Mutating a nanobody against bacteriohemerythrin

Target, bacteriohemerythrin from uncultured Methanospirillum sp.: MYKSSIEMPFIVWDDLYNIGVPAIDEQHKQIVSIANRMLEALMQQKATREIPFILREMGTYADTHFRTEEEYMEKAEFPGLEDHKSLHQEFREKVARFQQKLEANDPSLTAELTIFLTTWVTEHFSMIDHQYVPALKAAGLIT

Starting nanobody (VHH), numbered sequentially along the chain: DVQLVESGGGLVQPGGSLRLSCAASESIRINELWAWYRQGPGEQRELVAVILNPRSKFYADSVKGRFTISRDNAKNMVYLLMSNLRPEDTAVYYCNRLFGEPWGQGTQVTVSS

Backbone model:
């Protein structure tokens, strides 16, 4: 058996996190799962082994999720679209910087990645992503 | 900078219990991860317990089942309830946000051998 029989996430999904777009909600659950993997790896002293995989998954999340989110915001004519795209660009630049730190064996990587990832999860879609929800409703893209 | 004041340490016999308190000078944000660390003589500071909320807690294997972390955001307090203490738990205990700085003075826990 290759999976643990104990699934005890640090960050528990809250239905209040749902935007109401199934694709976006699934992608948000993806990044919550990645954050939980990072915290688990930290506490099990496996961070060095896990970080390369975590960074790859963060990149995949960014490629898929930001495109999906920006398409919905564009359809809804959300006035904050460009500001939101800037946050997405910052995420991509941060992932690239973390990859450079990984290659350099930078001792600050584990802490900075953990803080960034948990901050993204706990602040971004609970506050920032909900800003576009009224525009999606007004455009009839969600109920 | 956040000012952190740990308290509640002391001298205790093996098998005893202590409740550590951590007072923060600024509001403890609901989405912040808070932790207790400890540093034994000649050792590096190690992470002991982490809390996000009552349902999201994690413990080092060495203290699992014996220590309980909790938080009271309204009072800006974080707690560590330690039970069934062992001589190996002797250390200075510190609270902080996960990977936070600066550190408080800590509170000494001494379990007689």
């Amino acid at each position: 058996m290759y999976k643990s029989s104990i699934e005890m996430p640090f960050i528990v999904w809250d239905d209040l996190y749902n935007i109401g777009v199934p694709a976006i909600d699934e992608q948000h659950k993806q990044i919550v799962s990645i954050a939980n993997r990072m915290l688990e790896a930290l506490m099990q002293q496996k961070a060095t082994r896990e970080i390369p995989f975590i960074l790859r998954e963060m990149g995949t999340y960014a490629d898929t999720h930001f495109r999906t989110e920006e398409e919905y915001m564009e359809k809804a004519e959300f006035p904050g679209l460009e500001d939101h795209k800037s946050l997405h660009q910052e995420f991509r630049e941060k992932v690239a910087r973390f990859q450079q730190k990984l290659e350099a064996n930078d001792p600050s990587l584990t802490a900075e990645l953990t803080i960034f990832l948990t901050t993204w999860v706990t602040e971004h879609f609970s506050m920032i992503d909900h800003q576009y929800v009224p525009a999606l409703k007004a455009a009839g893209l969600i109920t | 900078d956040v000012q952190l004041v740990e308290s509640g340490g002391g001298l205790v016999q093996p098998g005893g219990s202590l409740r550590l308190s951590c007072a923060a000078s600024e509001s403890i944000r609901i989405n912040e991860l808070w932790a207790w660390y400890r540093q034994g003589p000649g050792e590096q500071r190690e992470l002991v317990a982490v809390i996000l909320n009552p349902r999201s807690k994690f413990y080092a294997d060495s203290v699992k089942g014996r220590f309980t972390i909790s938080r009271d955001n309204a009072k800006n307090m974080v707690y560590l309830l330690m039970s069934n203490l062992r001589p190996e738990d002797t250390a200075v205990y510190y609270c902080n946000r996960l990977f936070g700085e600066p550190w408080g003075q800590g509170t000494q826990v001494t379990v007689s051998s």

Every structure and binding effect here was computed, not measured.

1. Were the binder to take on Lys57Glu, the predicted result would be essentially no change in binding. This CDR2 residue only grazed target Phe10 with either charge, which probably explains why the reversal mattered so little. The starting design remained the template, the best design so far and the basis for the next round.

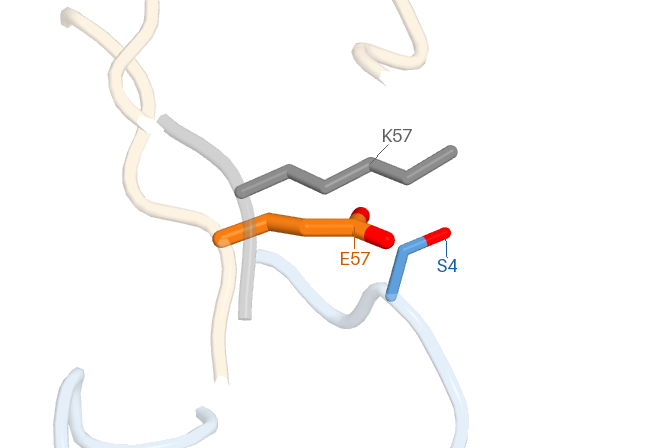
Lys57Glu with target Ser4, showing the old side chain in gray, the new one in orange and the target in blue. Here and below, any dashes link polar atoms that lie close in one sampled model; the text goes by what most predictions agree on, which may be fewer bonds.

2. In mutant Val50Trp/Leu98Phe, predicted target binding was diminished. In the template, CDR2 Val50 rested against target Met43, while CDR3 Leu98 skimmed target Leu39, Leu42, Thr114 and Ile115. The mutant could not be placed reliably on the target. Two aromatic rings may have been too bulky, but neither could be blamed individually, and both were dropped.

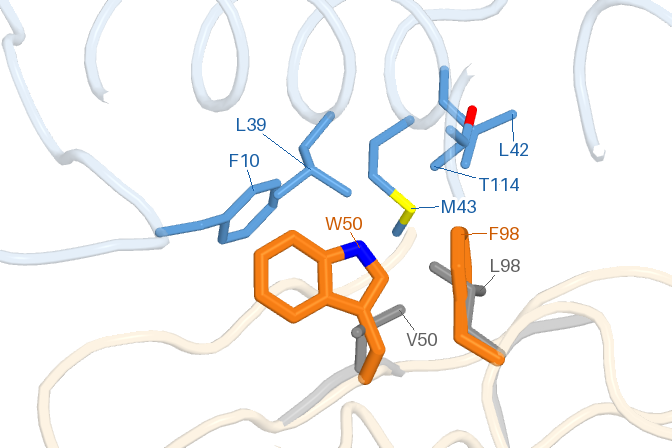
Val50Trp and Leu98Phe laid onto the template's pose, with target Phe10, Leu39, Leu42, Met43 and Thr114.

3. Val50Leu, compared with the template, was predicted to enhance affinity for the target. Valine had leaned on target Met43, whereas leucine met the ring of target Phe10. One extra carbon plausibly let this CDR2 side chain reach a good hydrophobic partner without adding much bulk. The mutant became the template.

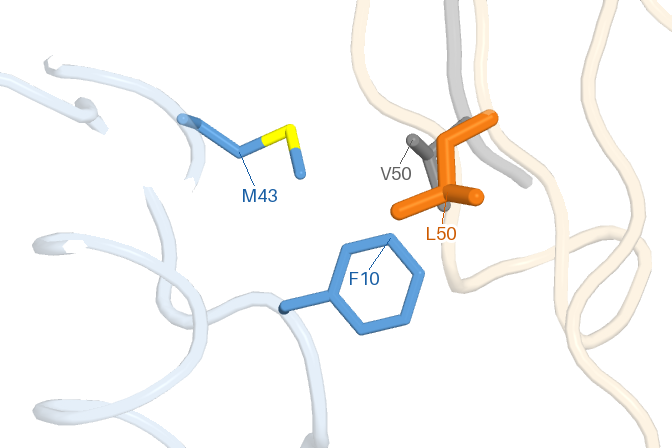
Val50Leu with target Phe10 and Met43.

4. Think of Leu52Met as a neutral mutation for predicted binding. In the template, this CDR2 leucine contacted target Phe10, and the longer, flexible methionine also reached target Ile11 and Thr122. However, binder Asn31 lost its hydrogen bond to target Glu123, which may have offset the added packing. The template was unchanged.

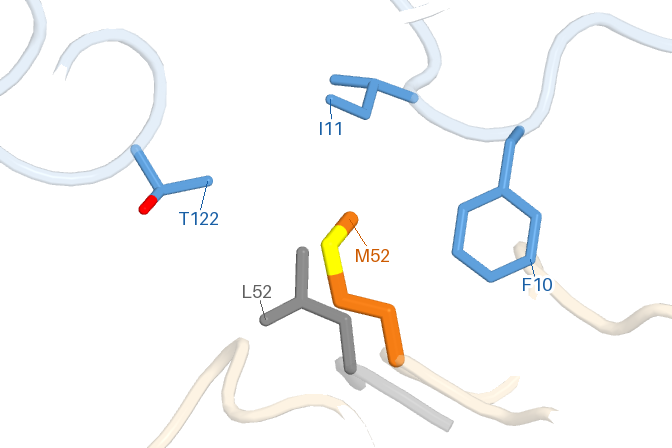
Leu52Met with target Phe10, Ile11 and Thr122.

5. Modelled binding with Leu33Ile improved. This CDR1 residue touched target Phe10 and Thr118 both before and after. The gains lay elsewhere: binder Leu47 picked up target Leu42, and binder Phe58 added target Pro9 and Leu39. Moving the side chain's branch closer to the backbone may have let the surrounding surface settle more snugly. Ile33 was carried forward.

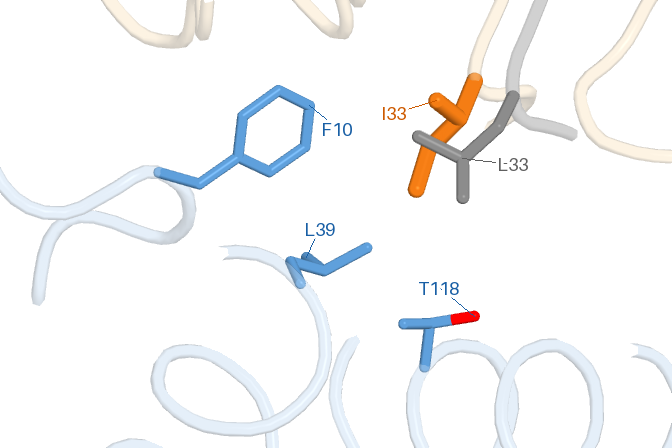
Leu33Ile with target Phe10, Leu39 and Thr118.

6. Predicted affinity following Ser56Tyr, with the template as reference, decreased sharply. The CDR2 serine had nestled against target Phe10 and hydrogen-bonded to its backbone. No trustworthy binding arrangement emerged for the mutant. Tyrosine also has a hydroxyl, but carries it beyond a large ring, probably too far out to make the same bond. Ser56 stayed.

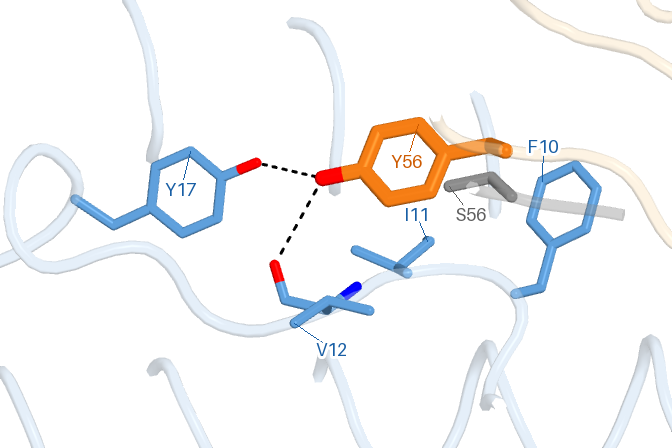
Ser56Tyr with target Phe10, Ile11, Val12 and Tyr17.

7. Were the binder to take on Phe99Tyr, the expected result would be weaker binding. The CDR3 phenylalanine lay across target Leu42, Ala111, Thr114 and Ile115. Tyrosine kept all but Ile115, and binder Phe58 also let go of target Pro9. This largely nonpolar helical surface seemed a poor home for an added hydroxyl, which is costly to bury without a partner. The template kept Phe99.

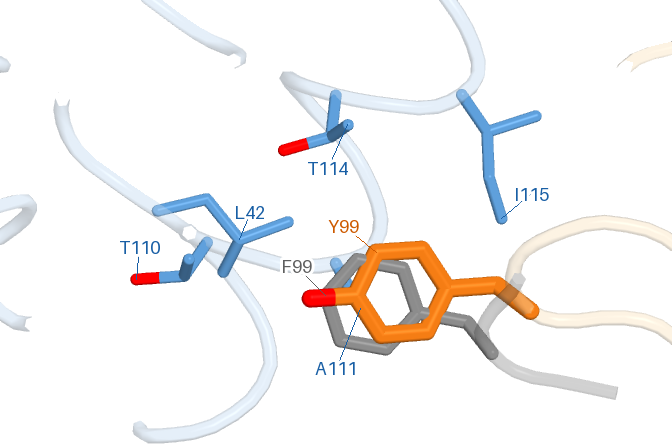
Phe99Tyr with target Leu42, Thr110, Ala111, Thr114 and Ile115.

8. In CDR2 mutant Leu52Trp/Lys57Leu, computed target binding was diminished. Tryptophan kept target Phe10 and added Ile11 and Thr122, while binder position 57 still only brushed that phenylalanine. The nanobody shifted, and its Arg55 gained a salt bridge to target Asp14, but the contacts acquired in round 5 disappeared. Making room for the indole may have cost that packing, though the two mutations were not separated. Neither was kept.

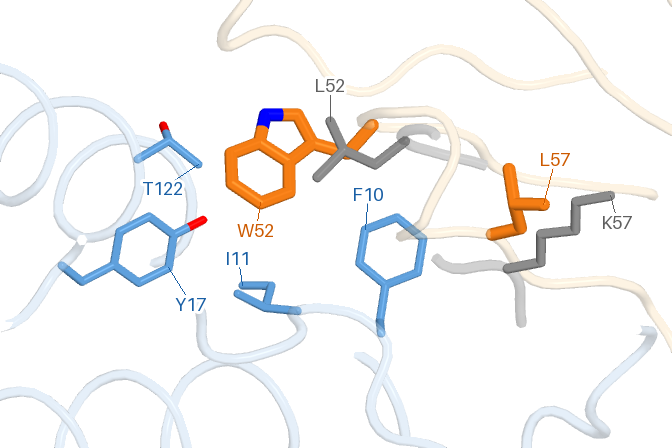
Leu52Trp and Lys57Leu with target Phe10, Ile11, Tyr17 and Thr122.

9. Leu52Val, compared with the template, was predicted to reduce affinity greatly. The shorter side chain gave up target Phe10 for a glancing contact with target Thr118. The binder also moved, separating its Ile33 and Leu50 from target Phe10 and its Phe58 from target Glu40. Position 52 apparently needed enough reach to hold this hydrophobic cluster together. The mutation was discarded.

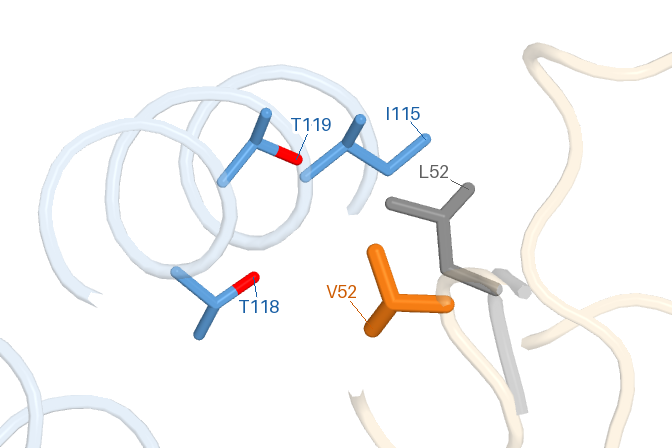
Leu52Val with target Ile115, Thr118 and Thr119, the old binder laid onto the new pose.

10. Think of Ile51Lys as a downgrade to predicted binding. Either side chain at this CDR2 position made only marginal contact with target Phe10, and binder Arg55 actually gained packing against target Val12, so the contacts did not explain the result. Replacing a hydrophobic residue with a charged one might have unsettled the nanobody itself. Ile51 was retained.

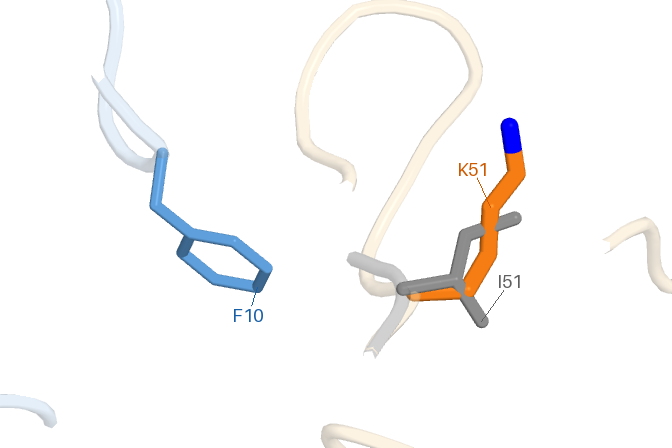
Ile51Lys with target Phe10.

11. Computed binding with Leu52Met and Phe58Leu, both in CDR2, improved. Met52 kept target Phe10 and added Thr122. Leu58 gave up target Pro9 but retained Phe10, Leu39, Glu40 and Met43, so an aromatic ring was not needed to cover that patch. Leu52Met alone had been neutral on an earlier template, suggesting a role for Phe58Leu or the combination, but Phe58Leu was never tried alone. Both entered the template.

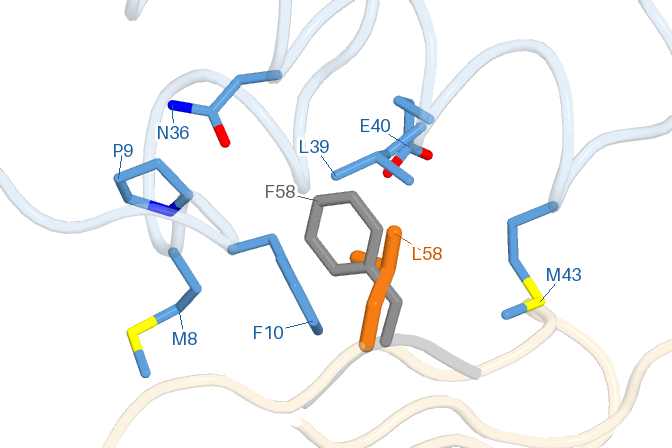
Phe58Leu with target Met8, Pro9, Phe10, Asn36, Leu39, Glu40 and Met43.

12. Predicted affinity following Ser56Asp, relative to the new template, decreased steeply. Aspartate still sat against target Phe10 but lost serine's hydrogen bond to its backbone. A hydroxyl can donate a hydrogen bond, whereas a carboxylate cannot and is harder to strip of water. Together with round 6, this suggested a need for a small, uncharged hydrogen-bonding group. The template stood.

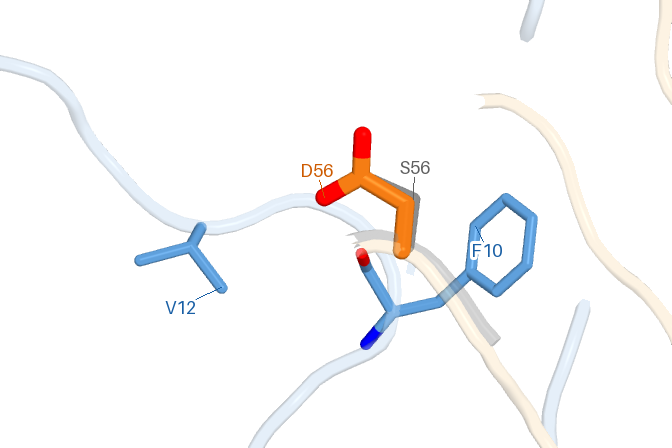
Ser56Asp with target Phe10 and Val12.

13. Were the binder to take on Leu98Tyr, the modelled result would be a large loss of binding. The CDR3 leucine by now rested on target Leu42. Tyrosine extended to target Leu39 and Thr114 as well, but neighbouring binder Phe99 lost target Thr110. Despite touching more of the target, the ring may have crowded its neighbour or buried its hydroxyl unfavorably. Leu98 stayed.

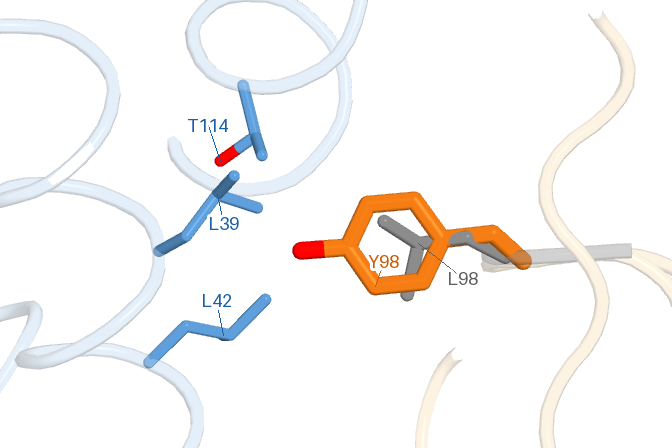
Leu98Tyr with target Leu39, Leu42 and Thr114.

14. In mutant Met52Glu/Phe99Ile, predicted target binding was greatly diminished. Binder Met52 had contacted target Phe10 and Thr122, while binder Phe99 had covered target Leu42, Thr110, Ala111, Thr114 and Ile115. The mutant's placement was too uncertain to read new contacts from. A charge in the CDR2 hydrophobic cluster, removal of the broad CDR3 ring, or both could have been responsible. Neither mutation was adopted.

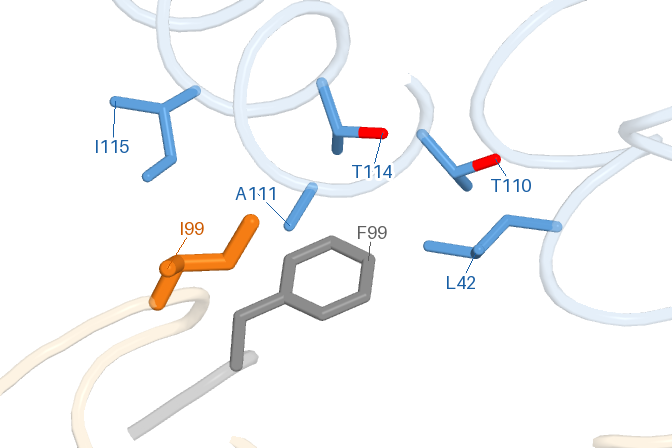
Phe99Ile with target Leu42, Thr110, Ala111, Thr114 and Ile115.

15. Leu50Met, compared with the template, was predicted to preserve affinity. Leucine at this stage touched both target Phe10 and Met43, and the similarly sized, hydrophobic methionine did the same. The backbones of binder Tyr59 and Asp61 gained hydrogen bonds to target Gln44, with no evident net benefit. The template kept Leu50.

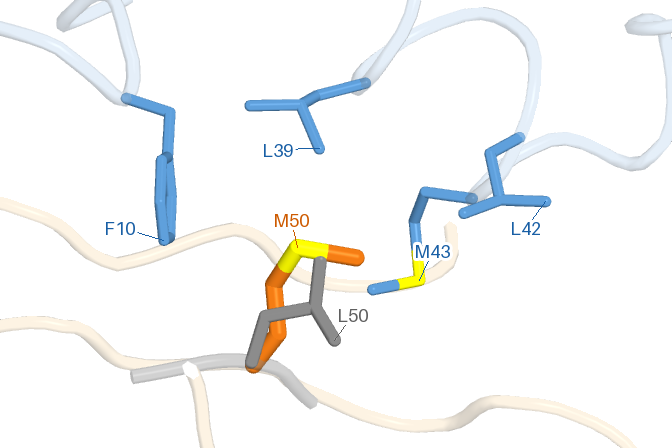
Leu50Met with target Phe10, Leu39, Leu42 and Met43.

The best design overall came from round 11 and carried Leu33Ile, Val50Leu, Leu52Met and Phe58Leu. It was predicted to bind far better than the starting nanobody, and its interface was modelled with confidence.

Final sequence: DVQLVESGGGLVQPGGSLRLSCAASESIRINEIWAWYRQGPGEQRELVALIMNPRSKLYADSVKGRFTISRDNAKNMVYLLMSNLRPEDTAVYYCNRLFGEPWGQGTQVTVSS

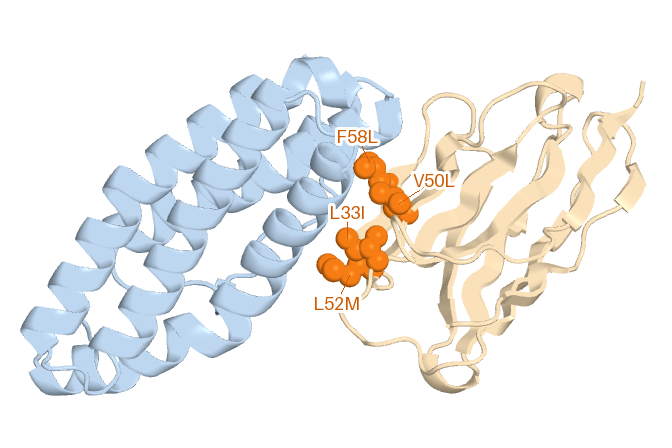
The whole final complex, with the target pale blue, the binder pale orange and side chains that differ from the start as orange spheres.

For this target, the predictions favor medium-sized hydrophobic side chains gathered around its loop residue Phe10. Binder Ile33, Leu50, Met52 and Leu58 all touched that residue while also reaching nearby target helices. Position 50 accepted leucine or methionine, as did position 52, where valine appeared too short. Beside this cluster, the predictions favor serine at binder position 56, hydrogen-bonded to the target backbone.

They also favor nonpolar cover for the helical surface around target Leu42, supplied by binder Phe99, Leu98 and framework Leu47. Elsewhere in the framework, binder Glu46 hydrogen-bonded to target Gln45, and binder Asp61 sat near the like-charged target Glu40, but neither binder position was varied.

The predictions argue against tyrosine at binder positions 56, 98 and 99, aspartate at 56 and lysine at 51. Tryptophan at 50 or 52, glutamate at 52, phenylalanine at 98 and isoleucine at 99 are also suspect, though each was tried only in a pair. Overall, they favor close hydrophobic fit over added bulk, since extra contacts alone did not reliably improve computed binding.